The starting design is an 84-residue helical minibinder that sits against a bacterial YbjN domain-containing protein. Its first helix lies across the target's strands and loops, its second meets a target helix, and its fourth touches one edge of the site.

Target: MIDWRKLCTGAQDVQIDGEAVVVTLGRGRQHRVDVASKGEAVELRAVIARRAMVDEQDNPALAAWYRNRAVSLVGFRVDDRGRLVGESWVPGAGLTADEFLVYLRGIATACDLFEFQLTGKDRE

Starting binder: SNTFERYARVHMRLKWLLDRAKLRGIDVSKDDELFEKAFDVFDNPEATLDDIRDALEELIEQMKKDLPEEMQSQLNVVIKLFNQ

Computed backbone of the complex, before any changes:
């Protein structure tokens, strides 16, 4: 069991909330990242869009697939509940706090950008 | 199929290991080429599950060579999922 909460200590842009972390991105934006210790790894997961919005998109699974070619430290997919999610698998061996924060900030930033692009198109 | 989805998960976890290696300054340029090759096989509608497996095996074998000892246990976790 990896003590991932200890890896968040001292980061002003990261606030622990139970089994999740809220990452502050600036300009009033933030993103919630669910954290789960799974054996010798930590799994990160963030919801980008719920089913209703995903269903309005033209082929969201394919869009996620092509974004995955270029994105770093995070992967996108449509889950079995129809939500668009970003996720990461963070191996625990040798994991430092600085490295874990790169993952947290990375997934939060990537998911927030994707969410913004989806909602920005819909607000037209 | 469930096998296709498992291979897609393996492919992404291998990418995450390559991303981590880059953060640590490790040269994985050959591995990146094989990752892209595997991606192209996934995108090929004529590719079989065997074609995908072969592309992932080639990538894994290169990563065994290129990743440092401290990352080999992490690679082994992905290999276990691959052989599931």
């Amino acid at each position: 069991m990896i003590d991932w909460r200890k890896l968040c200590t001292g980061a002003q842009d990261v606030q622990i909330d139970g089994e999740a972390v809220v990452v502050t991105l600036g300009r009033g934006r933030q993103h919630r990242v669910d954290v789960a210790s799974k054996g010798e790894a930590v799994e990160l997961r963030a919801v980008i869009a719920r089913r209703a919005m995903v269903d309005e998109q033209d082929n969201p699974a394919l869009a996620a697939w092509y974004r995955n070619r270029a994105v770093s430290l995070v992967g996108f997919r449509v889950d079995d509940r129809g939500r668009l999610v970003g996720e990461s698998w963070v191996p625990g061996a040798g994991l430092t706090a600085d490295e874990f924060l790169v993952y947290l900030r990375g997934i939060a930033t990537a998911c927030d950008l994707f969410e913004f692009q989806l909602t920005g198109k819909d607000r037209e | 199929s469930n096998t296709f989805e498992r291979y897609a998960r393996v492919h992404m976890r291998l990418k995450w290991l390559l991303d981590r290696a880059k953060l640590r300054g490790i040269d994985v340029s050959k591995d990146d080429e094989l990752f892209e090759k595997a991606f192209d096989v996934f995108d090929n509608p004529e590719a079989t599950l065997d074609d995908i497996r072969d592309a992932l095996e080639e990538l894994i074998e290169q990563m065994k060579k290129d990743l440092p000892e401290e990352m080999q246990s992490q690679l082994n976790v992905v290999i276990k999922l691959f052989n599931q």

All structures and binding outcomes here are computed predictions, not assay measurements. Each mutant is made from the baseline, the best binder so far, and mutations always refer to binder residues.

The first mutant pairs F39M with D40E in helix 2, where F39 rests on target W65 and R69 and D40 forms a salt bridge with that arginine. Should the binder carry both, its predicted affinity will fall. M39 keeps both partners, but E40 has no lasting contact, so the lost bridge may be the cost.

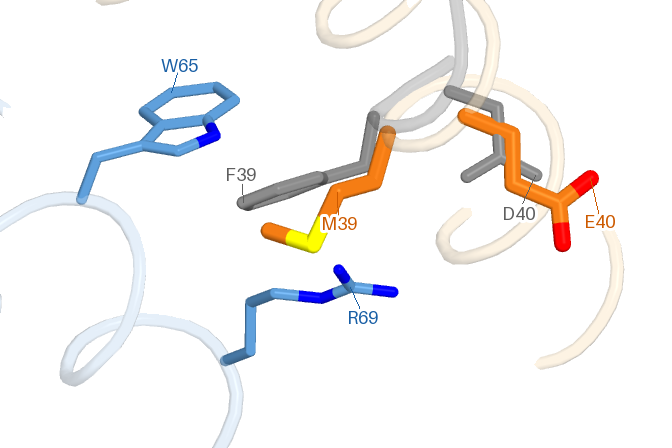
F39M and D40E by target W65 and R69, with old side chains gray, new ones orange and target residues blue. The close-ups each come from a single predicted structure, whose polar contacts are dashed; only those that persist from model to model count as bonds in the text.

Next come K15R, L17V and V77I. K15 hydrogen-bonds to the backbone of target V71, while L17 and V77 lie against target W89. With these mutations, modelled affinity stays about where it was. R15 adds a backbone bond to target R69 and I77 reaches target E40, but V17 only grazes target W89. Gains and losses may cancel.

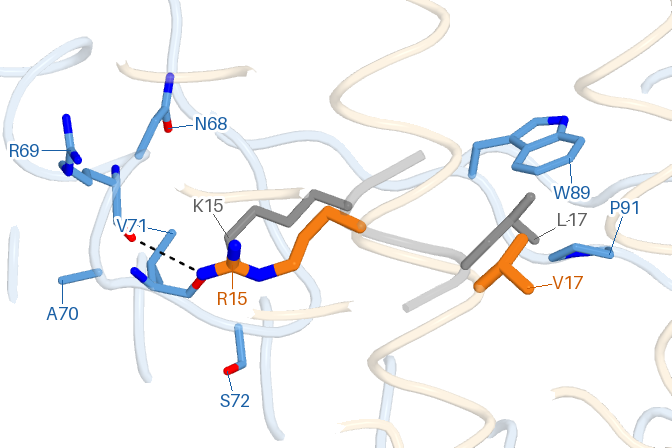
K15R and L17V by target R69, V71 and W89.

K15M, W16M and D43H change the lysine bonded to target V71, the tryptophan lying on target V74 and E87 to W89, and the aspartate linking target W65 and R69. Judged against the baseline, they confer greatly diminished predicted binding. The binder cannot be placed reliably, so no contacts show which change matters.

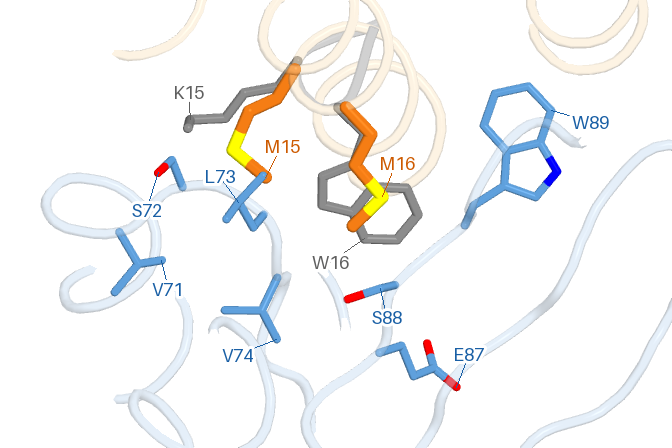
W16M and K15M by target V71, V74 and W89.

W16F alters that same tryptophan, and F39I replaces the ring on target W65 and R69. Given these, the mutant is expected to roughly equal the baseline in binding. F16 keeps the old partners and adds target L73 and G75, suggesting that a smaller aromatic can serve. I39 retains both contacts, though binder E36 loses target R69.

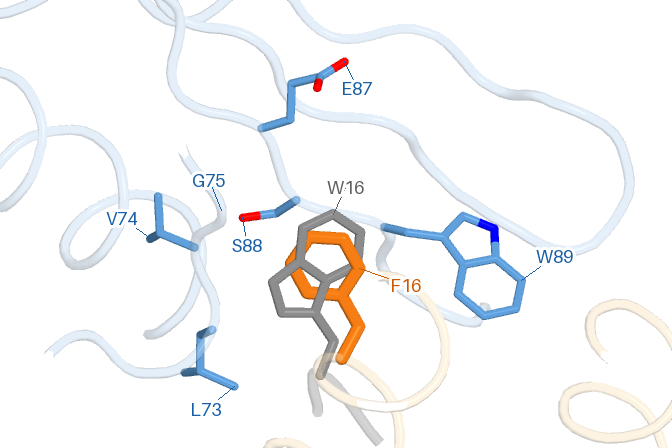
W16F by target L73 to G75 and E87 to W89.

D19I and E36Q remove two acids. D19 touches target S72 and bonds to the backbone of target L73, and E36 pairs with target R69. This mutant is predicted to bind less avidly than the baseline. I19 still touches the loop but loses the hydrogen bond, and Q36 scarcely reaches the arginine. Either polar loss could be responsible.

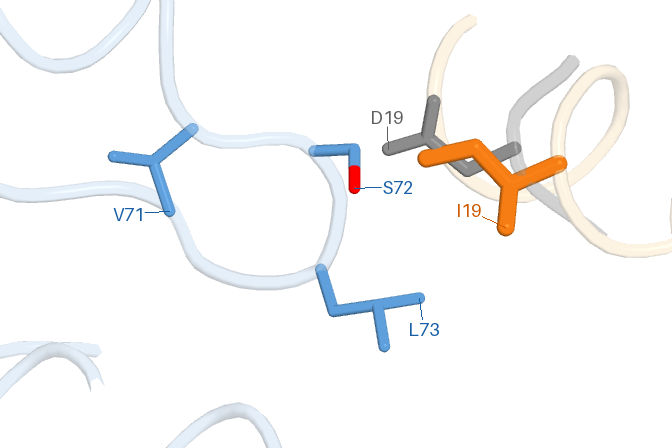
D19I by target V71, S72 and L73.

In R13Q, R24N and F39R, the outgoing arginines bridge to target E43 and E99 respectively, and the phenylalanine covers target W65 and R69. Should the binder carry all three, its computed affinity will fall steeply. No dependable complex emerges, perhaps because two salt bridges go while a positive charge arrives beside target R69.

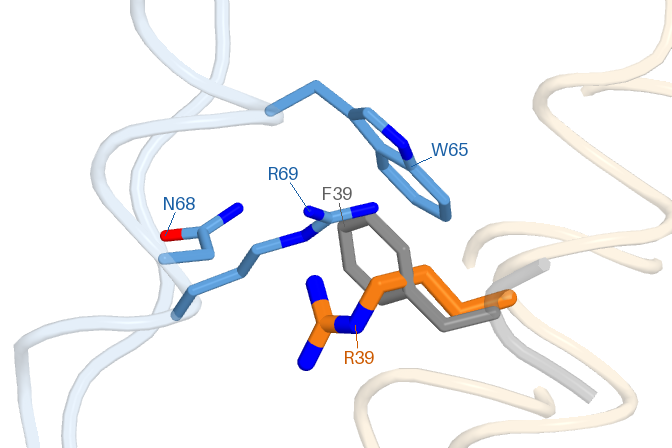
F39R by target W65, N68 and R69.

R13E reverses the charge facing target E43 and W89, while F39M revisits the ring on target W65 and R69. With this pair, predicted affinity falls. E13 disengages, M39 keeps only the arginine, and binder R20 loses its bridge to target E99. Repulsion from target E43 may help shift the binder.

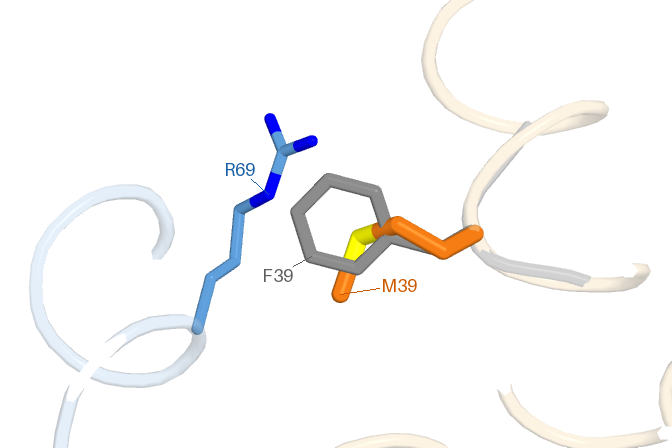
F39M by target R69, with the old binder laid onto the new pose.

H11L changes a helix 1 residue with no stable contact, and D43N neutralizes the helix 2 aspartate bonded to target W65 and R69. Judged against the baseline, they confer greatly improved predicted binding, and both are carried forward. Binder L11 and A8 now press on target W65. N43 keeps the hydrogen bond to that tryptophan and trades the salt bridge for contact with target Y66. Better burial of the tryptophan is a plausible cause, though neither mutation is tested alone.

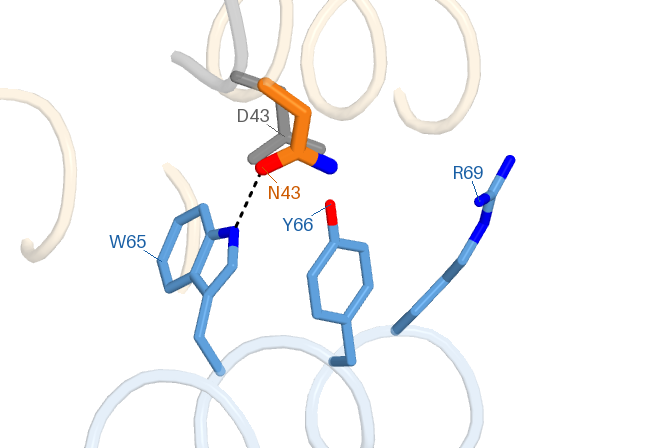
D43N by target W65, Y66 and R69.

K15W, F42L and Q74V follow. K15 now lies along target N68 and R69 while bonding to target V71, F42 touches target W65, and Q74 meets target P91. Given these mutations, binding is expected to fall far short of the baseline. W15 keeps only the backbone bond and L42 leaves the target, although binder V74 touches target W89 and P91. Lost packing along the target helix probably outweighs that gain.

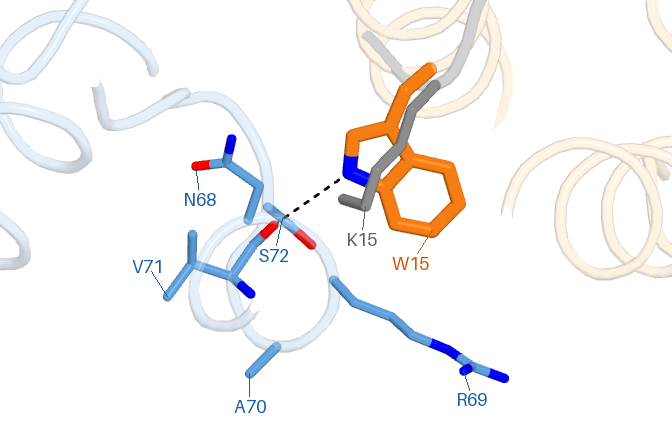
K15W by target N68, R69 and V71.

R13A and K15S shorten side chains that reach target W89 and target N68, R69 and V71, respectively. This mutant is predicted to bind far less avidly than the baseline. Its placement is uncertain, but alanine and serine are presumably too short to maintain those contacts.

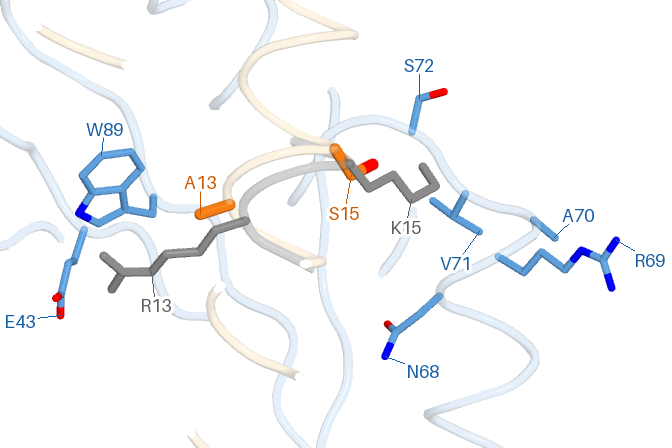
K15S and R13A by target E43, R69, V71 and W89.

R20E and R24D replace two arginines that bridge to target E99 and bond to the target backbone, R20 at P91 and A93 and R24 at G94. Should the binder carry both, its modelled affinity will drop sharply. No trustworthy pose results. The acids probably repel the glutamate, and they cannot donate hydrogen bonds to backbone carbonyls as arginine does.

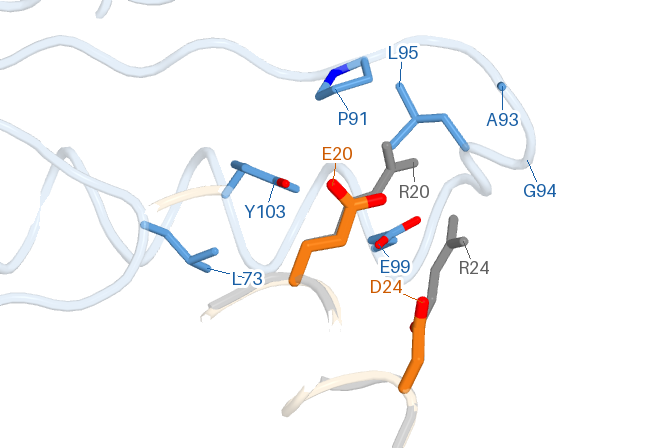
R20E and R24D by target P91, A93, G94 and E99, with the mutant laid onto the earlier design's pose.

E36G removes an acid paired with target R69, and F39I replaces a ring now spanning target W65, Y66 and R69. With both, predicted affinity falls a long way. G36 hardly meets the arginine and I39 holds only the tryptophan. Since F39I was tolerated alongside W16F, context seems to matter, and glycine may also loosen helix 2.

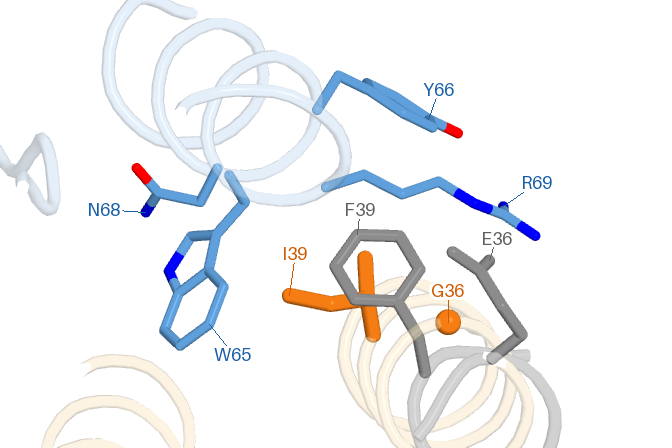
F39I and E36G by target W65, Y66 and R69.

R20E, F35Y and F39I alter an arginine bridging to target E99, a phenylalanine brushing target R69, and the ring across target W65, Y66 and R69. Judged against the baseline, they confer much weaker computed binding. The complex is too uncertain to read, though an acid near target E99 is again a suspect.

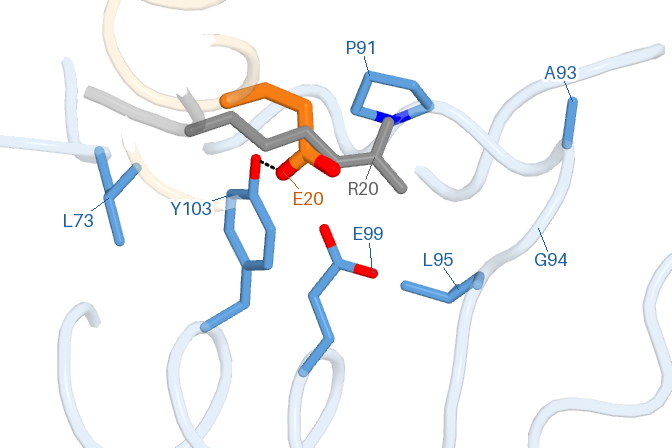
R20E by target P91, A93 and E99.

R20Q neutralizes that same arginine, and F39Y adds a hydroxyl to the ring on target W65, Y66 and R69. Given these, the mutant is expected to fall short of the baseline in binding. Q20 keeps the bond to target P91 and touches target Y103, but loses target A93 and E99. Y39 hydrogen-bonds to target W65, which binder L11 no longer touches. The new contacts apparently do not repay the losses.

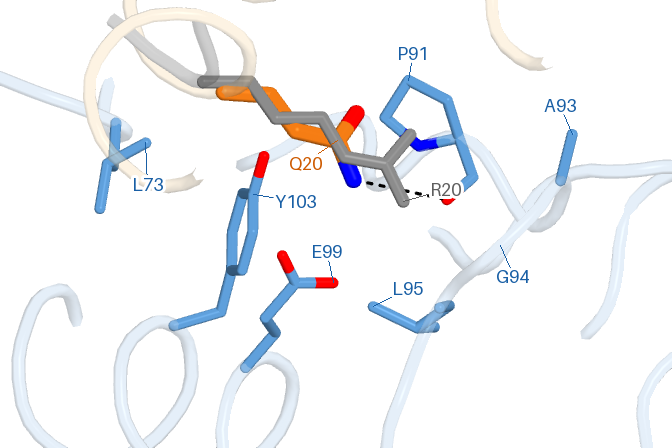
R20Q by target P91, E99 and Y103.

F39K and N43S change two residues that both contact target W65 and Y66. This mutant is expected to bind much less avidly than the baseline. It finds no convincing position on the target. Lysine may be repelled by target R69, and serine may be too short to reach the tryptophan.

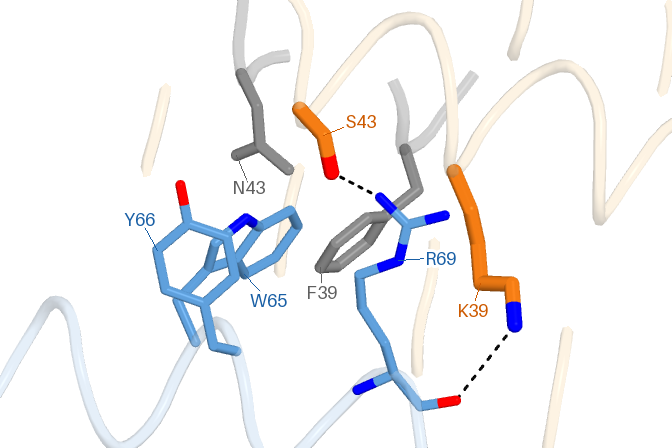
F39K and N43S by target W65, Y66 and R69.

L23A trims a leucine resting on target V102, and Q74G removes the helix 4 side chain on target P91. Should the binder carry both, its predicted affinity will rise, making this the baseline. A23 loses contact and G74 only skims the target, but binder L17 now reaches target P91. Removing bulk may let helix 1 settle more snugly.

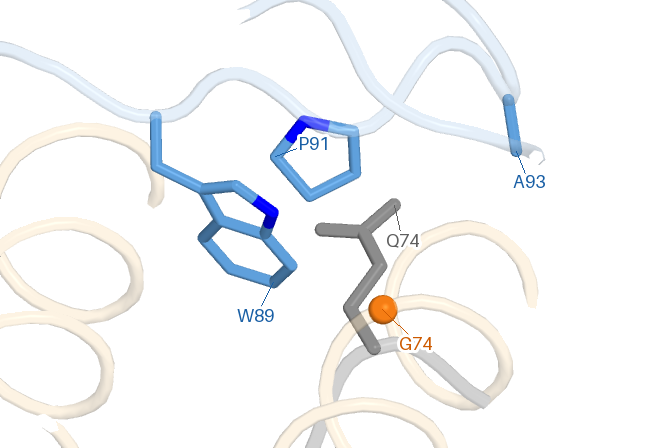
Q74G by target W89, P91 and A93.

A23L restores the leucine, E36D shortens the acid paired with target R69, and M63Q alters helix 3. Neither A23 nor M63 steadily touches the target. With all three, modelled affinity rises, and they are kept. L23 meets target L73 and V102, D36 preserves the bridge, binder F35 settles on target R69, and Q63 stays off the interface. Regained nonpolar packing may contribute, which hints that the previous gain owed more to Q74G, though no mutant isolates it.

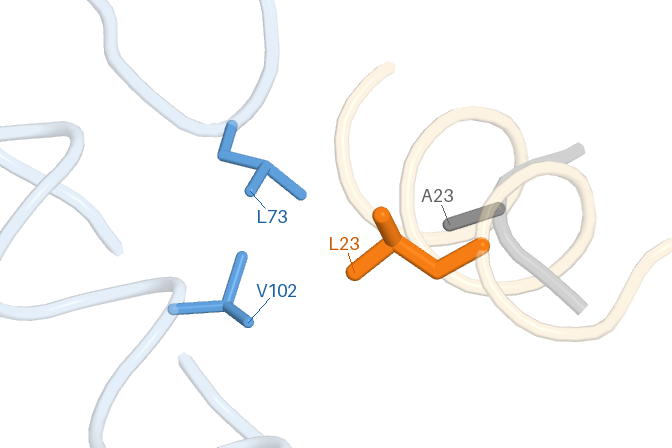
A23L by target L73 and V102.

L11V shortens the leucine on target W65, and R24K replaces the arginine holding target G94 and E99. This mutant is predicted to bind about as well as the baseline, which stays unchanged. V11 merely brushes the tryptophan and K24 the glutamate, so the contacts do not explain the tolerance.

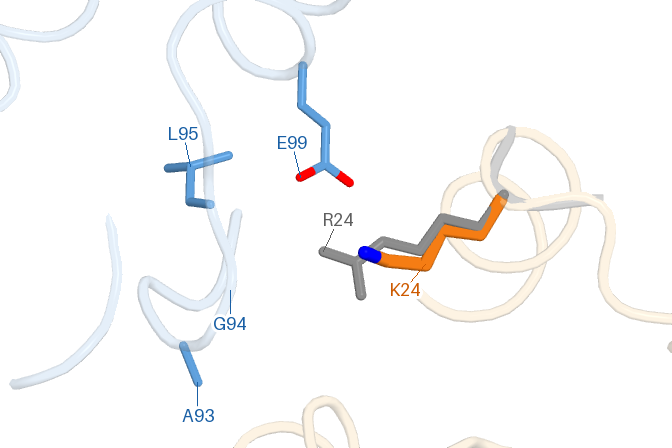
R24K by target G94 and E99.

The best design carries H11L, E36D, D43N, M63Q and Q74G. It is predicted to bind far better than the start, with a confidently modelled interface.

Final binder: SNTFERYARVLMRLKWLLDRAKLRGIDVSKDDELFDKAFDVFNNPEATLDDIRDALEELIEQQKKDLPEEMQSGLNVVIKLFNQ

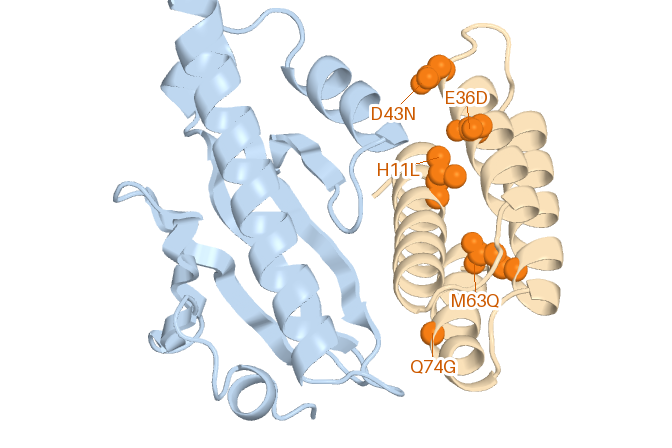
The final complex, with the target pale blue, the binder pale orange and side chains that differ from the start as orange spheres.

The predictions favor a binder that surrounds target W65 with nonpolar side chains (A8, L11, M12, F39 and F42) and offers it a neutral hydrogen-bonding partner, N43. Target R69 suits acids at binder positions 36 and 40, with phenylalanines at 35 and 39. Along helix 1, the predictions favor an aromatic at 16, lysine or arginine at 15 and aspartate at 19 for the target's loop backbone, and arginines at 13 and 20 facing target E43 and E99. Position 24 appears to accept either arginine or lysine. Binder L17, V77 and V78 cover target W89, L23 covers target L73 and V102, and a small residue seems to suit binder position 74.

The predictions disfavor mutants that put acids at binder positions 13, 20 or 24, place a positive charge at 39, or strip target R69 of its partners at 36 or 40. Because every mutant combines mutations, each of these single-position preferences remains an inference.